Nanobody mutations against a GNAT family N-acetyltransferase

The site on this GNAT family N-acetyltransferase from Alphaproteobacteria poses a mixed chemical problem. Aromatic and aliphatic side chains, many on strands, lie among acidic residues and arginines, so a binder has to cover nonpolar surface while accommodating both kinds of charge. The binder here is a nanobody (VHH). All structures and binding effects below come from a prediction model, not from laboratory measurement.

Target sequence: MPTLQELRQKVDLELAGGWRVTVAVRENDVVGFVAMKPNEAVLNELFVRPEAIGSGVGQALLAHAKAVMPAGFTLFTRSANARARRFYENAGLIVLRQAAHPRTGEPVTYYRWNAP

Starting nanobody: QVQLQESGGGLVMTGGSLRLSCAVSGRTFSSLNYAWFRQAPGKEREFVSGMFGLSGITYSADSVKDRFTISRDKTKNTVYLQMNSLKPEDTAVYYCAAAESGFSGDIPDPDDYDYWGQGTQVTVSS

The predicted pose of the binder on its target:
Amino acid sequence: MPTLQELRQKVDLELAGGWRVTVAVRENDVVGFVAMKPNEAVLNELFVRPEAIGSGVGQALLAHAKAVMPAGFTLFTRSANARARRFYENAGLIVLRQAAHPRTGEPVTYYRWNAP
Amino acid sequence: QVQLQESGGGLVMTGGSLRLSCAVSGRTFSSLNYAWFRQAPGKEREFVSGMFGLSGITYSADSVKDRFTISRDKTKNTVYLQMNSLKPEDTAVYYCAAAESGFSGDIPDPDDYDYWGQGTQVTVSS
Repeated sequence: MPTLQELRQKVDLELAGGWRVTVAVRENDVVGFVAMKPNEAVLNELFVRPEAIGSGVGQALLAHAKAVMPAGFTLFTRSANARARRFYENAGLIVLRQAAHPRTGEPVTYYRWNAP
Repeated sequence: QVQLQESGGGLVMTGGSLRLSCAVSGRTFSSLNYAWFRQAPGKEREFVSGMFGLSGITYSADSVKDRFTISRDKTKNTVYLQMNSLKPEDTAVYYCAAAESGFSGDIPDPDDYDYWGQGTQVTVSS
């Protein structure tokens, strides 16, 4: 199981205002991270190194996000990213809507996690 | 209107080193995620190394992870790729790319990058 560590000094001050970033570490290597905006109930980014996919790292980071934002949160992913979409749906997130990205016009799918 | 401009390519002998630079303009530097890709003649463009703008966390392809290092200088709005122990198979055009942040579950695929530089040639001779 990975160890989770919050990064406070590496978050860029331009984007500070309520950001929280937690890394997943395994055998002294960073294997993933989650970036959140808890005051807005947003999971902004979740990344797992390709070689660590399927090893529980993503699940651990997502569980951490649920603990940080226990009232629920939203996220979006590229609509074409089938692996990410399956991961979130299997984790209990539901499709909220589909839309175009405001800057690129690219199809994105929004998800919501509702607290039980 | 994000602009990316690579520099630093050239000819180098096997075992040598080069540092590539990518000057970024048109957006706040930390609001984007950056990557280097490369394309050899007759091959598909492939991921080399990436950096998440918010977190500063980096990730590299297995084939280069012990030899190439992505870094940045936020005061100069510049992303770097330090390439050491170069081999002939590293010969390629190297591209700087940037992606909008905020996508959960993204992977380093060229189709996930929204802005591209023009590329800089790296040639590694025997």

Numbering is sequential along each chain rather than by an antibody scheme. Each step mutates the running best, initially the starting nanobody. Residues belong to the nanobody unless marked as the target's.

1. Ser30→Thr/Asn33→Leu/Phe52→Leu/Tyr115→Ser is predicted to bind far more weakly. In the starting design, Ser30 and Asn33 of CDR1 hydrogen-bond to target Asp12 and Glu45, Phe52 of CDR2 rests on target Phe33 and Phe47, and Tyr115 of CDR3 only grazes the site. The variant cannot be placed reliably, so lost hydrogen bonding and aromatic packing is only a plausible explanation.

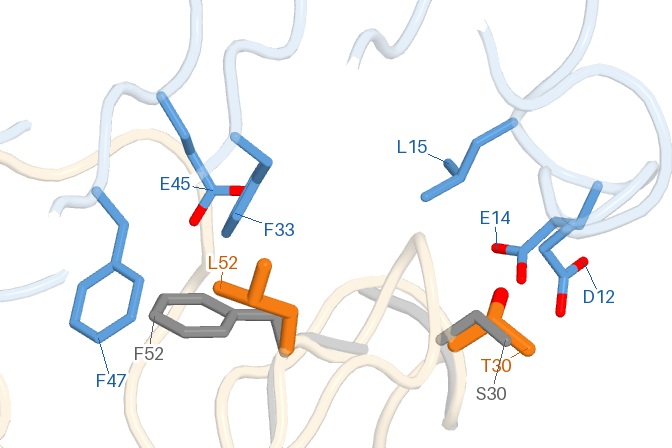
Phe52→Leu/Ser30→Thr, with the variant laid onto the earlier pose, shows old side chains in gray, new ones in orange and target residues, including Asp12, Phe33 and Phe47, in blue. Only one of the repeated predictions is pictured each time, with dashes for its possible hydrogen bonds; some don't hold up in repeat predictions, and the text doesn't count them.

2. Asn33→His/Ile107→Trp/Asp114→Tyr comes out behind in the prediction, leaving the starting design in place. Trp107 gains packing on target Val30, Phe47, Val48 and Arg49, and Tyr114 stays against target Thr104. However, His33 loses the hydrogen bond to target Glu45, and bonds to target Asp12 and Arg78 also disappear. These polar losses may outweigh the added packing.

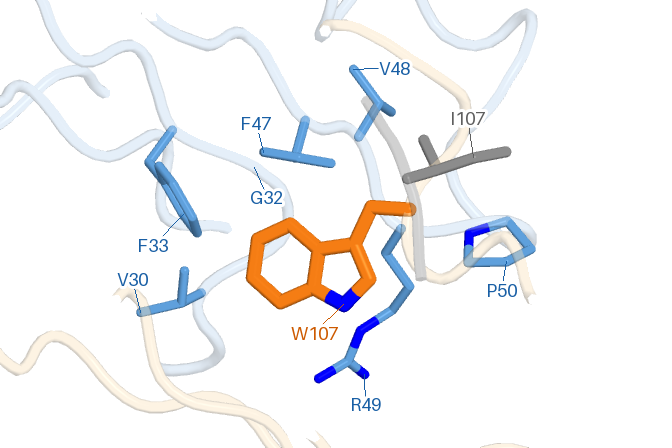
Ile107→Trp is shown by target Val30, Phe47 and Arg49, with the old binder laid onto the new pose.

3. Ser101→Pro/Phe103→Ala/Gly105→Ser is predicted to bind more tightly and becomes the running best. In CDR3, Phe103 lies across target Phe76, Thr77, Arg78, His101 and Val108. Ala103 instead nestles against target Leu75 and Tyr88, and its backbone hydrogen-bonds to target Phe76 and Tyr88. Pro101 presses on target Glu45, while Ser105 gives up a backbone bond to target Leu46. A small side chain at 103 may let the loop approach the target strand, though no mutation is tested alone.

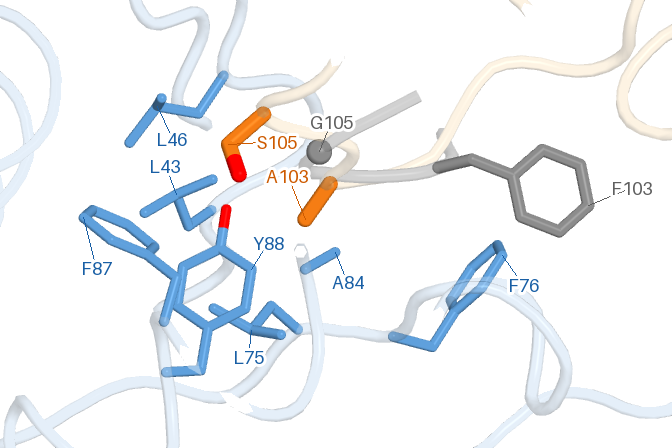
Phe103→Ala/Gly105→Ser is shown with target Leu46, Leu75, Phe76 and Tyr88.

4. With Ser55→Gly/Ser105→Arg/Asp106→Leu/Asp112→Glu, computed binding goes down. Gly55 loses packing on target Phe33, and Arg105 brings a charge that finds no partner. Leu106 trades a salt bridge with target Arg83 for packing and a backbone bond, while Glu112 keeps the bridge to target Arg78. Phe52 also leaves target Phe47. Gains and losses are too mixed to identify a cause.

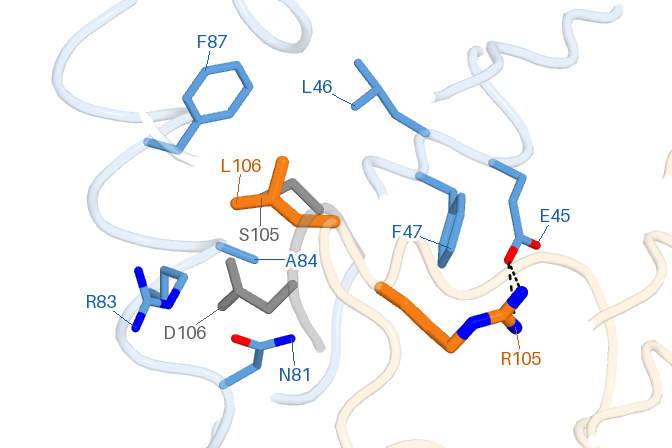
Asp106→Leu/Ser105→Arg is shown with target Leu46, Arg83, Ala84 and Phe87.

5. Phe52→Trp/Leu54→Phe is disfavored by the calculation. Trp52 keeps the same partners, target Phe33 and Phe47, while Phe54 retains target Trp19 and exchanges target Leu15 for Val21. Ser30 loses its hydrogen bond to target Asp12. The larger rings seem to add bulk to CDR2 without improving its fit.

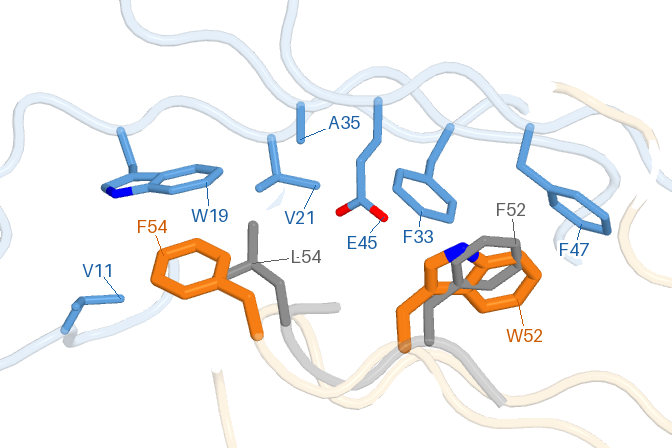
Leu54→Phe/Phe52→Trp appears beside target Trp19, Val21, Phe33 and Phe47.

6. For Ile57→Thr/Ile107→Asp/Tyr113→Ser, predicted affinity is lower. Thr57 keeps target Val30 but shifts from target Phe33 to Phe47. Asp107 loses the isoleucine's contact with target Pro50, and Ser113 loses a marginal one with target Arg78. Replacing the isoleucines with polar residues probably buries less nonpolar surface.

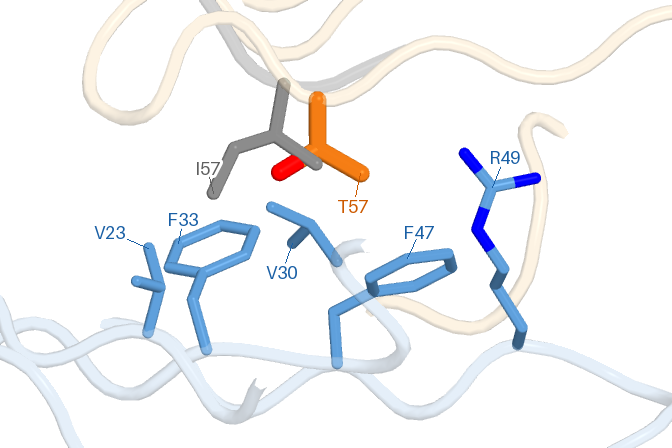
Ile57→Thr is shown with target Val30, Phe33 and Phe47.

7. Leu54→Gly/Tyr59→Pro comes out far behind in the prediction. In the running best, Leu54 covers target Leu15 and Trp19, and Tyr59 covers target Phe47 and Pro50. No dependable binding geometry emerges for the variant. Glycine removes a hydrophobic side chain, and proline may distort the CDR2 backbone.

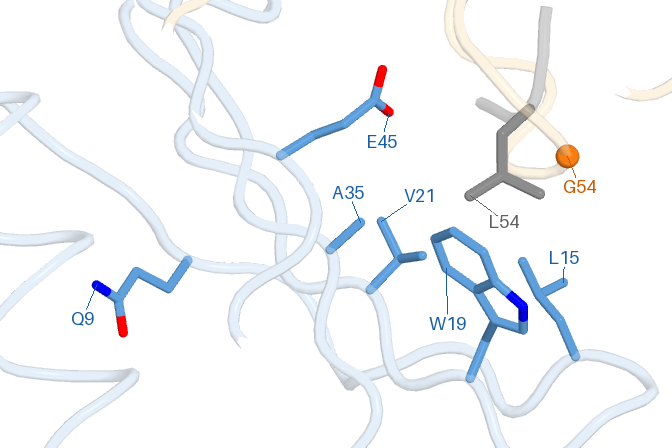
Leu54→Gly appears near target Leu15, Trp19 and Val21.

8. Ile57→Ser/Ala103→Phe/Ser105→Tyr is strongly disfavored by the calculation. Both new rings find packing, including on target Ala84 and Phe87. But position 103 loses its backbone bonds to target Phe76 and Tyr88, Pro101 leaves target Glu45, and Ser57 scarcely reaches target Val30 and Phe33. The extra aromatic contact apparently cannot repay these losses.

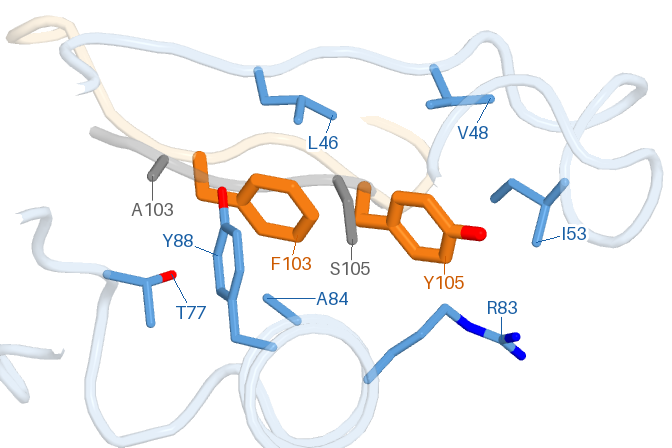
Ala103→Phe/Ser105→Tyr is shown with target Leu46, Val48, Ala84 and Tyr88.

9. With Tyr59→Arg/Asp106→Ser, computed binding goes down sharply. Arg59 forms a salt bridge with target Glu51 and keeps target Pro50, but no longer covers target Phe47. Ser106 loses the bridge to target Arg83. Both losses may contribute, although the contacts do not readily explain so large a drop.

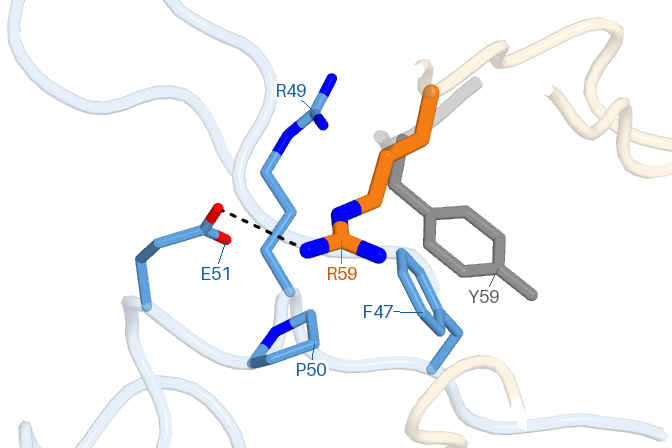
Tyr59→Arg appears beside target Phe47, Arg49, Pro50 and Glu51.

10. Leu54→Ile/Gly102→Asn comes out ahead in the prediction and replaces the step 3 design as the running best. Ile54 holds target Trp19, though it loses target Leu15 here. Asn102 settles on target Phe76 and Thr77, where glycine makes only glancing contact. That packing may explain the gain, but the mutations are not separated. The bond from Ser30 to target Asp12 disappears here too, so it seems dispensable.

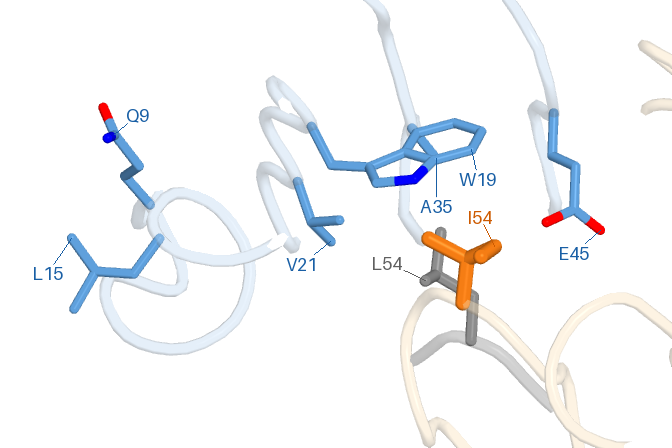
Leu54→Ile is shown with target Leu15, Trp19 and Val21.

11. Tyr59→Asn/Ser104→Gly/Asp112→Asn/Asp114→Ser is favored by the calculation, and all four mutations join the running best. Asn59 still contacts target Phe47, and the Gly104 backbone hydrogen-bonds to target Asn81. Ser114 stays on target Thr104 and bonds to target Glu106, an acid better suited to a hydroxyl than to another carboxylate. Salt bridges from positions 112 and 114 to target Arg78, and from Asp106 to target Arg83, are lost, which suggests that these particular pairs are not essential.

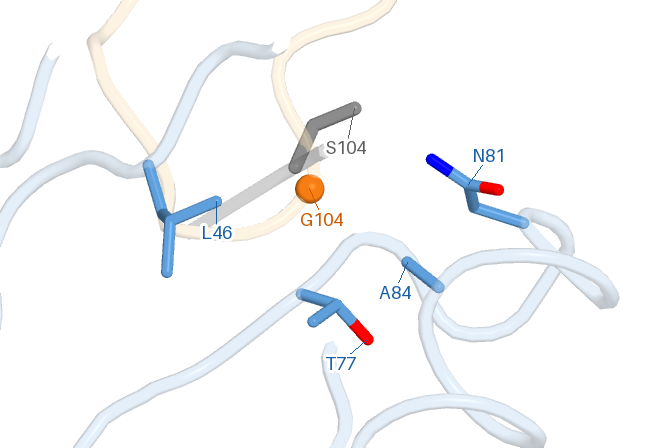
Ser104→Gly appears near target Leu46, Thr77, Asn81 and Ala84.

12. Ser55→Thr/Asn102→Gly/Ala103→Phe is predicted to bind much more weakly. Thr55 preserves contact with target Phe33, but Gly102 only brushes target Phe76. Phe103 lies against target Phe76, Arg78, His101 and Glu106, without alanine's backbone bonds to target Asn44, Phe76 and Tyr88. The ring probably cannot fit where the methyl group sits.

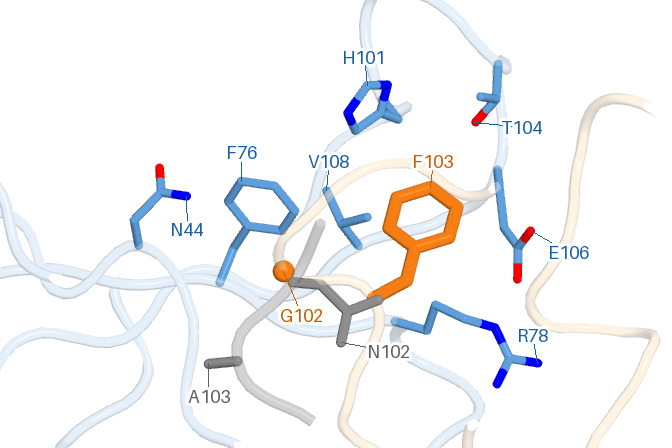
Ala103→Phe/Asn102→Gly is shown by target Phe76, Arg78 and His101, with the old binder laid onto the new pose.

13. For Asn102→His/Ala103→Ile, predicted affinity is far lower. His102 contacts target Phe76 and Arg78. Ile103 keeps the backbone bond to target Phe76 and gains packing and a bond to target Thr77, but loses the bonds to target Asn44 and Tyr88. Asn59 and Ser105 both leave target Phe47, suggesting that the added bulk disturbs the surrounding fit.

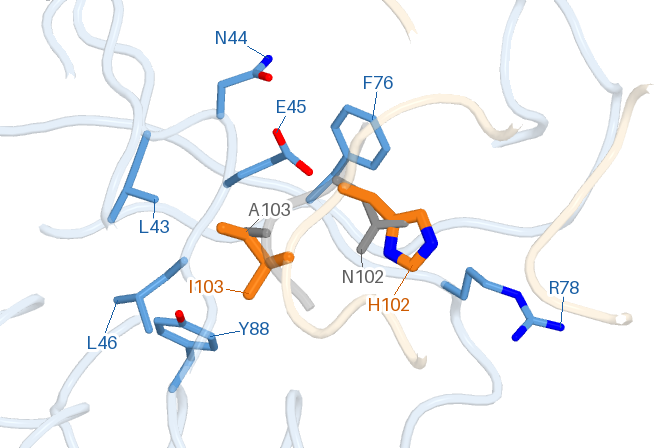
Ala103→Ile/Asn102→His is shown with target Asn44, Phe76, Arg78 and Tyr88.

14. Ile54→Leu/Ser55→Ala/Ile57→Ser/Ser114→Asp comes out behind in the prediction. Positions 52, 54, 55 and 57 all lose their packing on target Phe33, as Leu54 shifts toward target Lys10 and Val11 and Ser57 hydrogen-bonds to target Arg49. Asp114 puts a negative charge beside target Glu106. Lost packing and repulsion are both plausible costs.

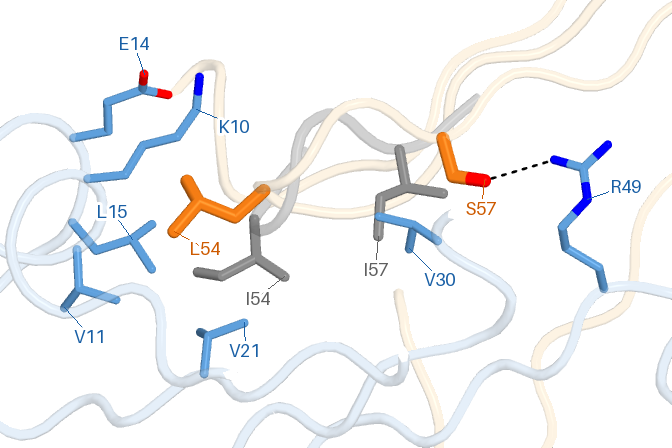
Ile54→Leu/Ile57→Ser appears with target Lys10, Val11, Leu15, Val30 and Arg49.

15. With Ser55→Thr/Asn102→Gly/Ala103→Arg, computed binding goes down steeply. Thr55 stays on target Phe33, and Gly102 trades packing on target Phe76 for a backbone bond to target Asn44. Arg103 forms a salt bridge with target Glu106 but sits near the like charge of target Arg78 and abandons alanine's contacts. As in step 12, CDR3 seems to lose its close seating.

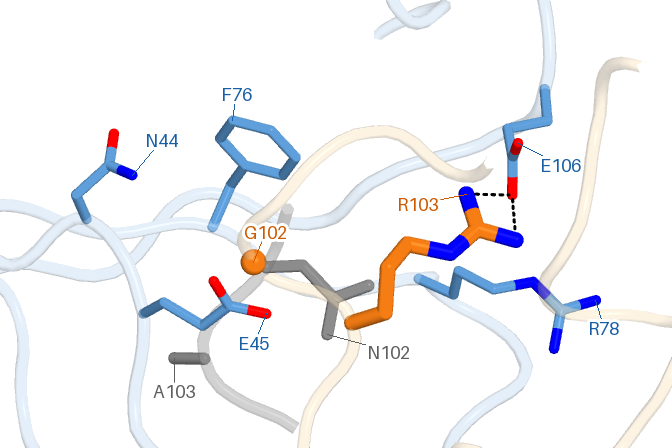
Ala103→Arg/Asn102→Gly is shown by target Asn44, Arg78 and Glu106, with the old binder laid onto the new pose.

The best design overall is that of step 11, which also carries the mutations of steps 3 and 10. It is predicted to bind far more tightly than the starting nanobody, and its interface is modelled with confidence.

Final nanobody: QVQLQESGGGLVMTGGSLRLSCAVSGRTFSSLNYAWFRQAPGKEREFVSGMFGISGITNSADSVKDRFTISRDKTKNTVYLQMNSLKPEDTAVYYCAAAEPNAGSDIPDPDNYSYWGQGTQVTVSS

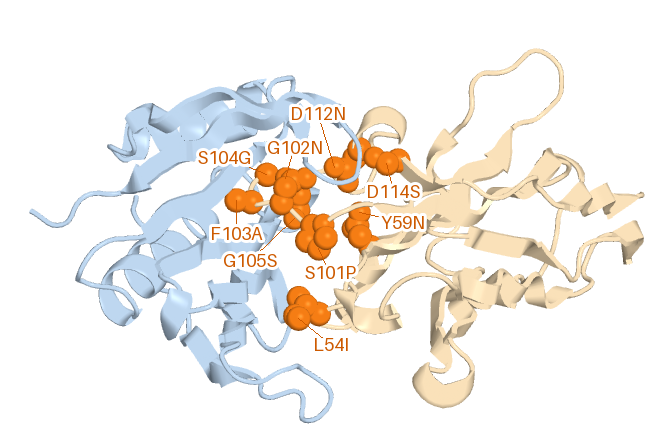
The final complex shows the target in pale blue, the binder in pale orange and side chains that differ from the start as orange spheres.

The predictions favor a binder that holds this target mainly through CDR2 and CDR3, although mutations always come in groups and each position's role is inferred. In CDR2, they favor Phe52 and medium-sized aliphatic residues, Ile54 and Ile57, over the patch formed by target Leu15, Trp19, Val30, Phe33 and Phe47. Position 59 need not be aromatic, but the favored designs keep it against target Phe47.

In CDR3, they favor a small side chain at 103, where alanine sits against target Leu75 and Tyr88 and bonds through its backbone to target Asn44, Phe76 and Tyr88. Pro101, Asn102, Gly104 and Ser105 surround it. The polar contacts are complementary: Asn33 meets target Glu45, Glu100 meets target Arg103, Asp109 meets target Arg78, and neutral Ser114 meets target Glu106.

The predictions disfavor designs with bulky residues at 103 or 105, larger rings at 52 and 54, small polar residues at 57, or an acid beside target Glu106. Added packing or a new salt bridge is not expected to help if it displaces the CDR3 backbone or uncovers the target's aromatic patch.